# Fitting a minibinder to a DUF1090 protein

The target is a DUF1090 domain-containing protein from Pectobacteriaceae. Its binding site is largely helical, with nonpolar side chains set among charged and polar ones.

Target sequence: MKIHYLITAILLIFSGNVLAQTENTQGGCLQKEQDIQRQIDQARKHDNQQRVKGLERALTEVKSHCTDAGLAAKQQNKIADKRAEVSERQRELNESKQKGDPQKILKREQKLAEAEQELQALEKNK

Starting minibinder: QDFFDEYDEETIQKFRNLITVFKRARKLVKGSKNAEKDIKYIKSEIFEQLEELAKENGANRDFLNYFISQLQ

Computed backbone of the complex, before any changes:
């Protein structure tokens, strides 16, 4: 069963002030559309019509269903889930400290660092 | 360091993450009964992972040696 959200892409662009802030305010659905269009252009240059067809369907889906509010909510959920994972990795590391097993300590530090890096990446793309 | 200019940030970050793991693990075992032995174990494991990561990413010896030097 596919989950379809009612998403309307709204494109309102005015003045150079908007351009100065675009990286933080226009990183949502507009950026998705632009990224898909760029990939379409590349696929056309390489004469890959099957890829073009798939990307055109993806572009239509974004234009019809993407909203910046919907993207922000999904991103917020991803961030919350990853924060919970970081907390769990921290708890597991604390347990391994009590046993003094350097192999488990090292493994748990690696898991924590991986989760922290993933969280940082998610928060940077917000 | 000039040799960092040849590598993208994603590659550099992979090596930095291993150093971060080393330093955090070293700090945790430093207060243990077997601190010297445990630190030697952690150094050996991270050294091996740095070498494998360098092999996987085509990193040159100078780049790798910079990170190996951090395993003090």
């Amino acid at each position: 069963m596919k989950i379809h959200y009612l998403i309307t892409a709204i494109l309102l662009i005015f003045s150079g002030n908007v351009l100065a802030q675009t990286e933080n305010t226009q990183g949502g659905c507009l950026q998705k559309e632009q990224d898909i269009q760029r990939q379409i252009d590349q696929a056309r240059k390489h004469d890959n019509q099957q890829r073009v067809k798939g990307l055109e369907r993806a572009l239509t889906e974004v234009k019809s269903h993407c909203t910046d509010a919907g993207l922000a909510a999904k991103q917020q959920n991803k961030i919350a889930d990853k924060r919970a994972e970081v907390s769990e990795r921290q708890r597991e590391l604390n347990e391994s400290k009590q046993k003094g097993d350097p192999q488990k300590i090292l493994k748990r530090e690696q898991k924590l660092a991986e989760a922290e890096q993933e969280l940082q990446a998610l928060e940077k793309n917000k | 360091q000039d040799f960092f200019d040849e590598y993208d940030e994603e590659t550099i970050q992979k090596f930095r993450n291993l150093i971060t793991v080393f330093k955090r693990a070293r700090k945790l075992v430093k207060g243990s009964k077997n601190a010297e032995k445990d630190i030697k174990y952690i150094k050996s494991e991270i050294f091996e992972q740095l070498e494998e990561l360098a092999k996987e990413n085509g990193a040159n010896r100078d780049f790798l040696n910079y990170f190996i030097s951090q395993l003090q």

The binder has 72 residues, so every higher residue number below belongs to the target. On binder helix 2, Val21, Leu28 and Val29 cover the area around target Ile105 and Glu109, while Arg24 forms a salt bridge with Glu116. Helix 3 lies against target Pro102, Gln103 and Leu106. All structures here, and all gains, losses and ties, are computed rather than measured.

## 1. Tyr7Asp/Asp38Tyr

Problem: How does Tyr7Asp/Asp38Tyr change predicted affinity?

Solution: It falls. Binder Tyr7 sits in a loop with no lasting target contact, while Asp38 rests on target Pro102. The mutant cannot be placed reliably, so contacts do not reveal which edit hurts.

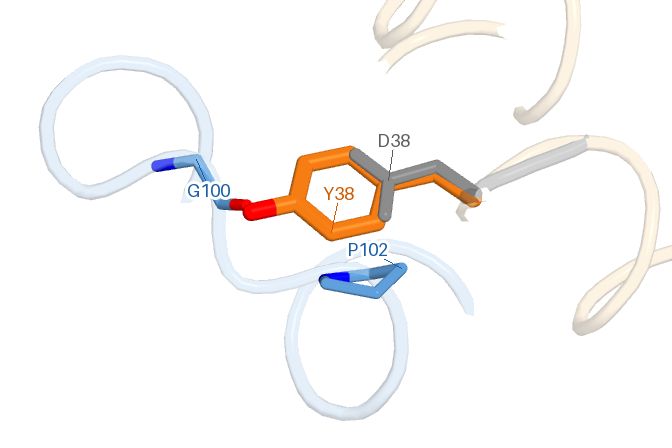
Asp38Tyr overlaid near target Gly100 and Pro102, with the old side chain gray, the new one orange and target residues blue. Each close-up shows one of several predicted models, with close polar atoms joined by dashes; only those that persist from model to model count as bonds in the text.

## 2. Ala25Ser/Ile39Arg

Problem: Is Ala25Ser/Ile39Arg worth synthesizing for tighter binding?

Solution: Probably not, as predicted binding looks unchanged. Like alanine, the small Ser25 only grazes target Ile105, Leu106 and Glu109. Position 39 has no stable partner either way, and binder Val29 loses touch with Ile105.

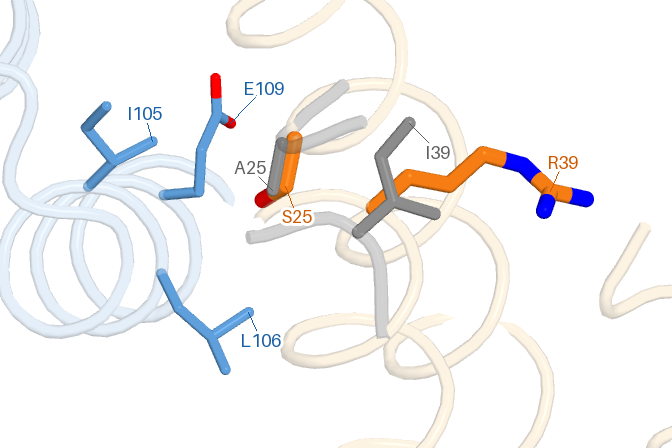
Ala25Ser/Ile39Arg with target Ile105, Leu106 and Glu109.

## 3. Ala25Gly/Leu28Met

Problem: Where does Ala25Gly/Leu28Met land relative to the best design so far?

Solution: Below it, by prediction. Binder Leu28 originally nestles against target Leu93, Lys97, Ile105 and Glu109, but the mutant has no dependable bound model. Glycine may loosen helix 2, though its effect is not isolated.

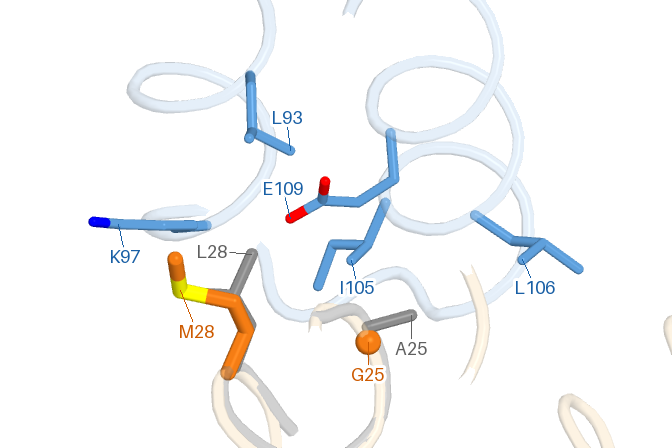
Ala25Gly/Leu28Met overlaid near target Leu93, Lys97, Ile105, Leu106 and Glu109.

## 4. Ala25Gln/Tyr41His

Problem: What does Ala25Gln/Tyr41His do to predicted affinity?

Solution: It lowers it, and the binder's placement becomes uncertain. Glutamine may be too long for Ala25's spot beside target Ile105 and Leu106, or histidine may poorly replace Tyr41 against Pro102 and Gln103.

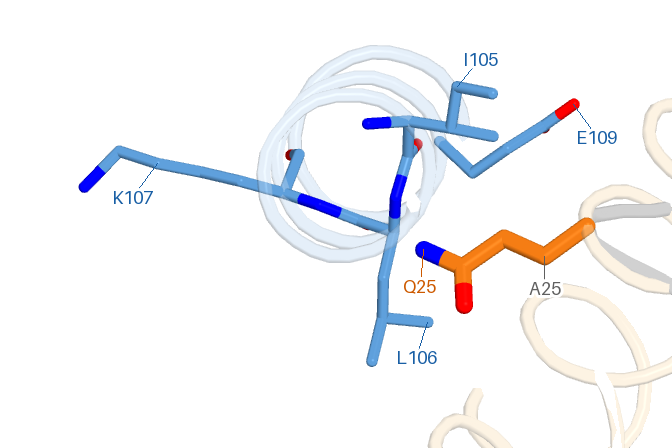
Ala25Gln overlaid near target Ile105, Leu106, Lys107 and Glu109.

## 5. Leu28Trp/Glu45Asp/Ile46Gln

Problem: Is Leu28Trp/Glu45Asp/Ile46Gln worth making for a stronger grip?

Solution: No, it is predicted to bind worse. Binder Glu45 and Ile46 both lean on target Leu106. Shortening one and making the other polar could uncover that leucine, while tryptophan could crowd position 28. Without a trustworthy pose, these remain guesses.

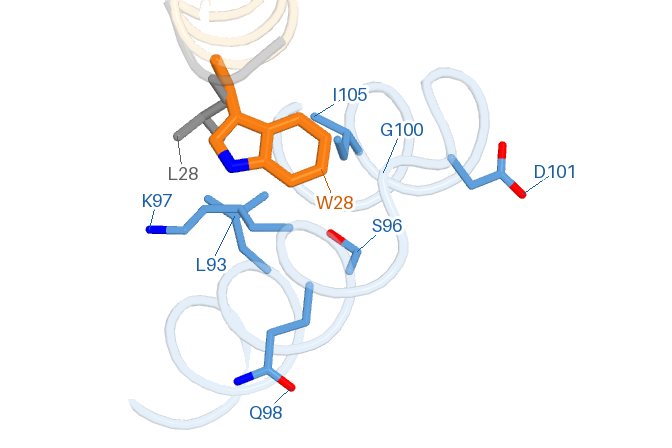
Leu28Trp overlaid near target residues including Leu93, Lys97 and Ile105.

## 6. Tyr41Val/Ile42Pro

Problem: Where does Tyr41Val/Ile42Pro rank against the best design so far?

Solution: Below it in predicted binding, with no clear docking arrangement. Valine removes the ring that meets target Pro102 and Gln103. Ile42 only brushes Leu106, but proline lacks a backbone hydrogen-bond donor and may distort helix 3.

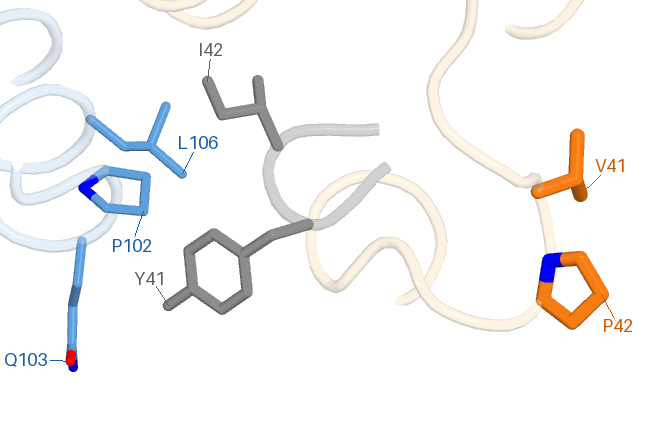
Tyr41Val/Ile42Pro overlaid near target Pro102, Gln103 and Leu106.

## 7. Leu28Gln/Asp38Tyr

Problem: How does predicted affinity respond to Leu28Gln/Asp38Tyr?

Solution: It holds steady. Gln28 keeps leucine's partners and adds hydrogen bonds to target Lys97 and Glu109. Tyr38 retains Pro102, reaches Gly100 and hydrogen-bonds to its backbone. These bonds may merely replace ones to water. The starting design remains the best so far.

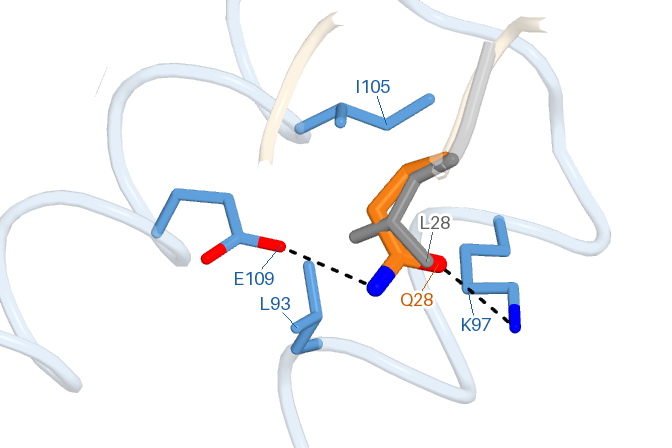
Leu28Gln with target Leu93, Lys97, Ile105 and Glu109.

## 8. Asn17Leu/Asp38Ala

Problem: Does Asn17Leu/Asp38Ala merit synthesis as a tighter binder?

Solution: Likely yes: the predicted gain is large, and both edits carry forward. On helix 2, position 17 trades a hydrogen bond to target Gln117 for packing against Ala113 and Glu114. Ala38 keeps the Pro102 contact without placing a charge beside that nonpolar ring. Either edit could help by improving hydrophobic burial. Meanwhile, target Glu109 gains a salt bridge with binder Arg24 and loses contact with Leu28.

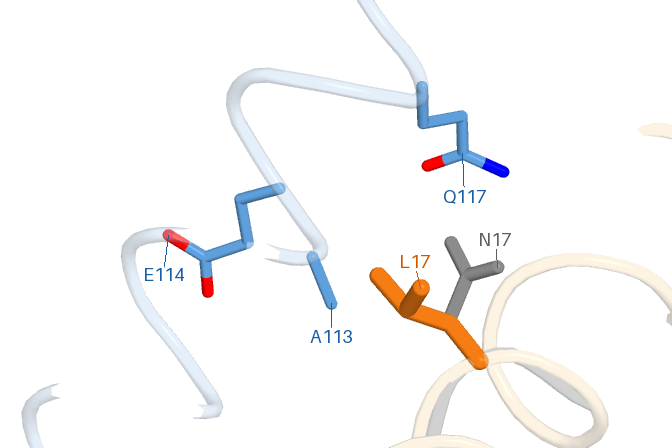
Asn17Leu with target Ala113, Glu114 and Gln117.

## 9. Asp5Trp/Ala38Leu

Problem: Where does Asp5Trp/Ala38Leu stand against the best design so far?

Solution: Far below it, by prediction, and no convincing complex emerges. Asp5, on helix 1, has no regular target partner, while Ala38 touches Pro102. Bulk at 38 is an incomplete explanation, since tyrosine is accommodated in mutant 7.

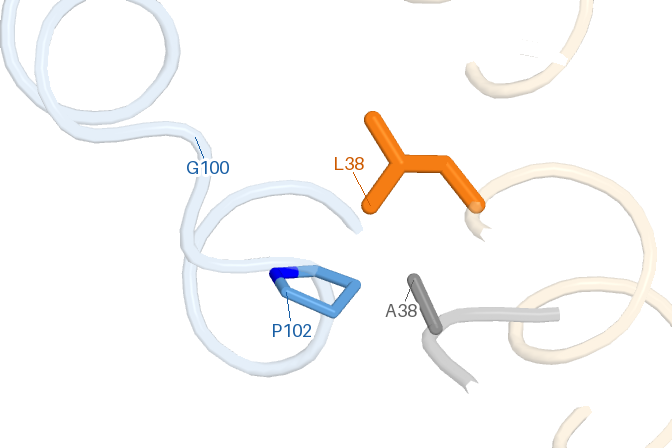
Ala38Leu with target Gly100 and Pro102.

## 10. Ala25Thr/Tyr41Leu

Problem: What happens to predicted affinity with Ala25Thr/Tyr41Leu?

Solution: It rises, and both edits are kept. Ala25 by now rests on target Leu106 and Glu109, whereas Thr25 meets Ile105 and Leu106 in a shifted pose. Its methyl group plausibly suits this greasy pair. Leu41 gives up tyrosine's packing on Pro102 and Gln103 and just skims the proline. Either edit may drive the gain.

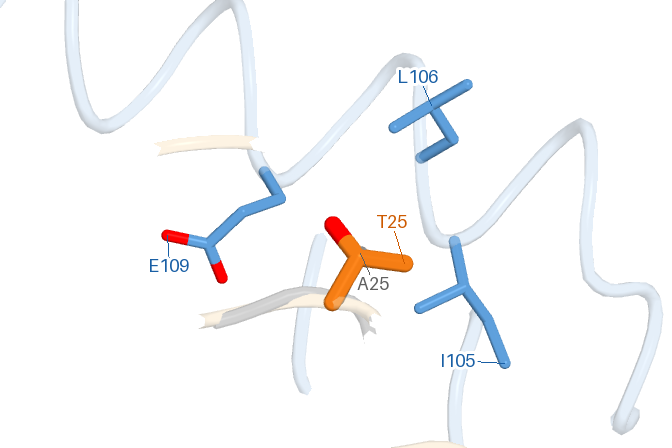
Ala25Thr with target Ile105, Leu106 and Glu109.

## 11. Ile42Val/Ile46Phe

Problem: Is Ile42Val/Ile46Phe worth synthesizing to improve affinity?

Solution: No, it is expected to bind far worse. Both isoleucines sit against target Leu106, and Ile42 also meets Pro102. The mutant's pose is unresolved, but both replacements are hydrophobic, suggesting that shape matters here.

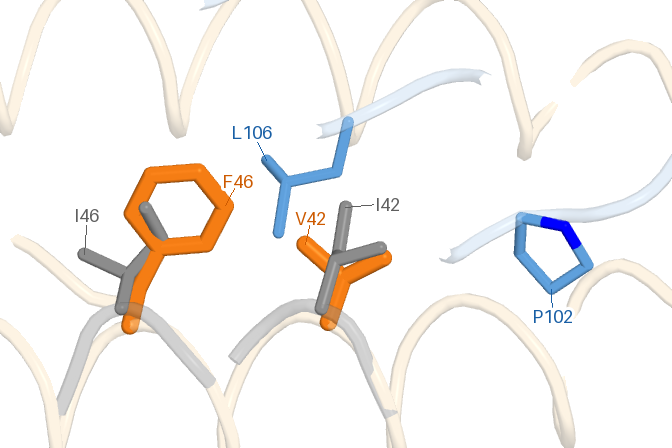
Ile42Val/Ile46Phe overlaid near target Pro102 and Leu106.

## 12. Leu28Phe/Gln49Asn

Problem: How does Leu28Phe/Gln49Asn compare with the best design so far?

Solution: It is predicted to be on par, and is set aside. Phe28 keeps target Lys97 and Ile105 but drops Leu93, and the shorter Asn49 loses the hydrogen bond to Gln110. As the binder shifts, Val21 gains Leu106 and Arg24 loses its Glu109 salt bridge. These changes may cancel.

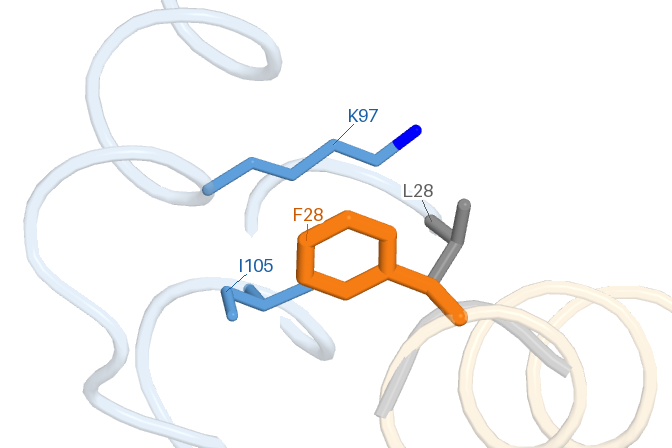
Leu28Phe with target Lys97 and Ile105.

## 13. Leu18Gln/Val21Thr

Problem: How does Leu18Gln/Val21Thr affect predicted affinity?

Solution: It falls. Position 18 still only grazes target Gln110, while Thr21 keeps Glu109 and Gln110 and adds Leu106. Binder Glu45 gains a hydrogen bond to Gln103 as Gln49 loses its bond to Gln110. These contacts do not explain the drop, though partly burying new polar groups might.

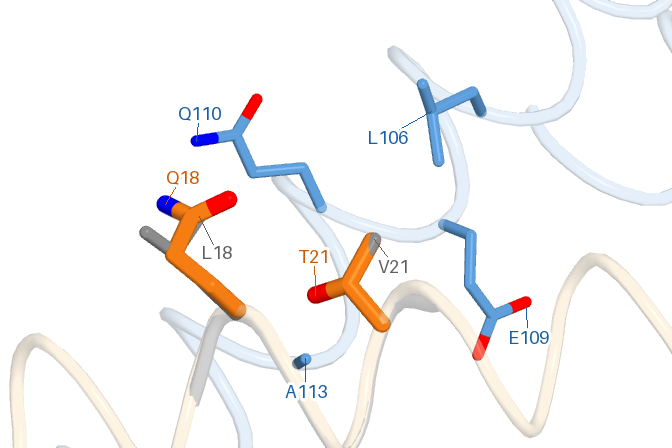
Leu18Gln/Val21Thr with target Leu106, Glu109, Gln110 and Ala113.

## 14. Leu28Ala/Ser32Met/Gln49Met

Problem: For tighter binding, is Leu28Ala/Ser32Met/Gln49Met worth making?

Solution: Likely yes. Predicted binding improves, and all three edits are kept. Where loop residue Ser32 has no steady partner, methionine reaches target Gly100 and Pro102. Binder Val29 also gains Pro102, and Glu45 hydrogen-bonds to Gln103. Ala28 surrenders most of leucine's contact with Leu93, Lys97 and Ile105, and Met49 loses the Gln110 hydrogen bond. Enclosing the proline may outweigh those losses, though no single edit can claim the credit.

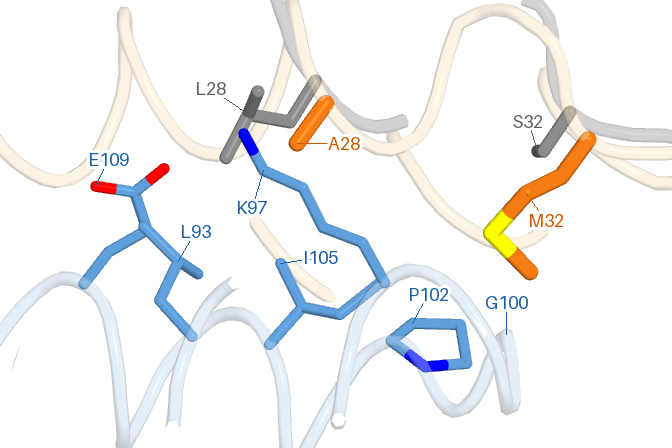
Leu28Ala/Ser32Met with target residues including Lys97, Gly100, Pro102 and Ile105.

## 15. Leu17Lys/Leu41Phe/Ile42Phe

Problem: Where does Leu17Lys/Leu41Phe/Ile42Phe land against the best design so far?

Solution: Far below it in predicted binding, with no reliable placement. Lysine puts a charge where Leu17 covers target Ala113 and Glu114. Leu41, now against Gln103, and Ile42, lightly touching Pro102 and Leu106, become rings that may crowd the interface.

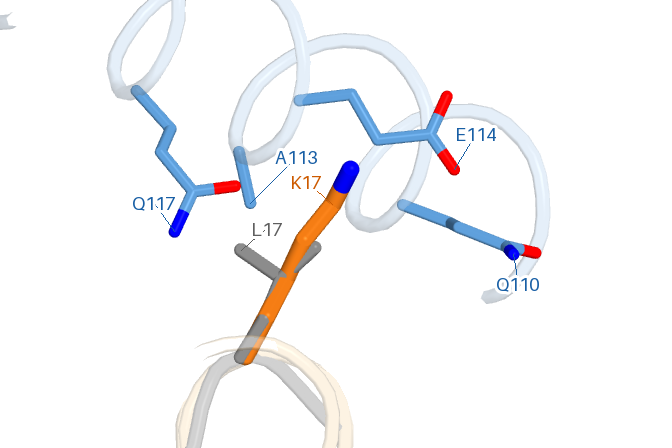
Leu17Lys overlaid near target Gln110, Ala113, Glu114 and Gln117.

## 16. Val21Arg/Ile42Met

Problem: What change in predicted affinity follows Val21Arg/Ile42Met?

Solution: It falls sharply. Compact Val21 fits against target Glu109 and Gln110, where arginine may be too large despite its complementary charge. Methionine also removes Ile42's branched shape near Pro102 and Leu106. The modelled complex is too uncertain to tell which matters.

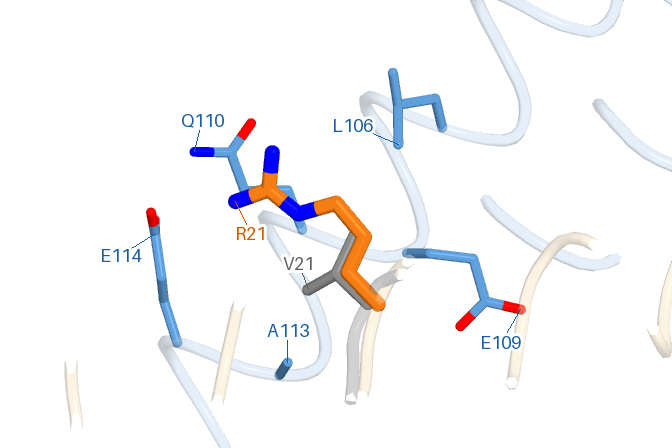
Val21Arg overlaid near target Leu106, Glu109, Gln110, Ala113 and Glu114.

## What this target wants

The overall best is mutant 14, which differs from the start by Asn17Leu/Ala25Thr/Leu28Ala/Ser32Met/Asp38Ala/Tyr41Leu/Gln49Met. It is predicted to bind far better than the starting design, through a confidently modelled interface.

Final sequence: QDFFDEYDEETIQKFRLLITVFKRTRKAVKGMKNAEKAIKLIKSEIFEMLEELAKENGANRDFLNYFISQLQ

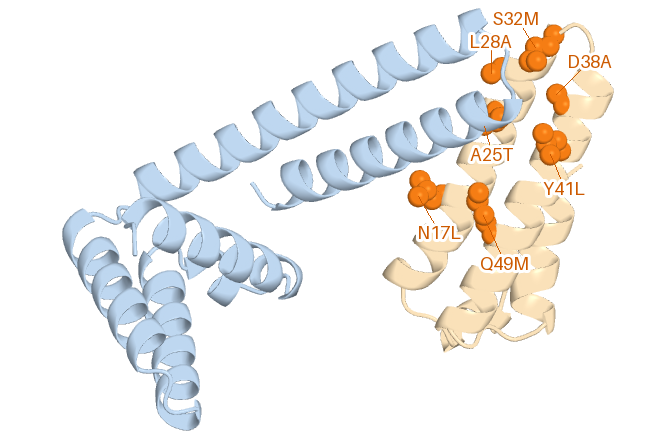
The final complex, with the target pale blue, the binder pale orange and side chains that differ from the start as orange spheres.

The predictions favor close, mostly nonpolar packing, although edits always come in groups, so individual preferences are inferred. On binder helix 2, that means leucine at 17 against target Ala113 and Glu114, compact valine at 21 against Glu109 and Gln110, and small, branched threonine at 25 against Ile105 and Leu106. Arg24 supplies a positive partner for target Glu116.

Around target Pro102, the predictions favor nonpolar cover from binder Val29, Met32 and Ala38. Along helix 3, Leu41 meets target Gln103, Glu45 hydrogen-bonds to it, and both Glu45 and Ile46 cover Leu106. A large side chain at 28 and a hydrogen bond from 49 appear dispensable.

The predictions argue against lysine at 17, polar or charged replacements at 21, and glycine or glutamine at 25. They also favor leaving Ile42 and Ile46 alone, since every mutant that changes either is predicted to bind worse.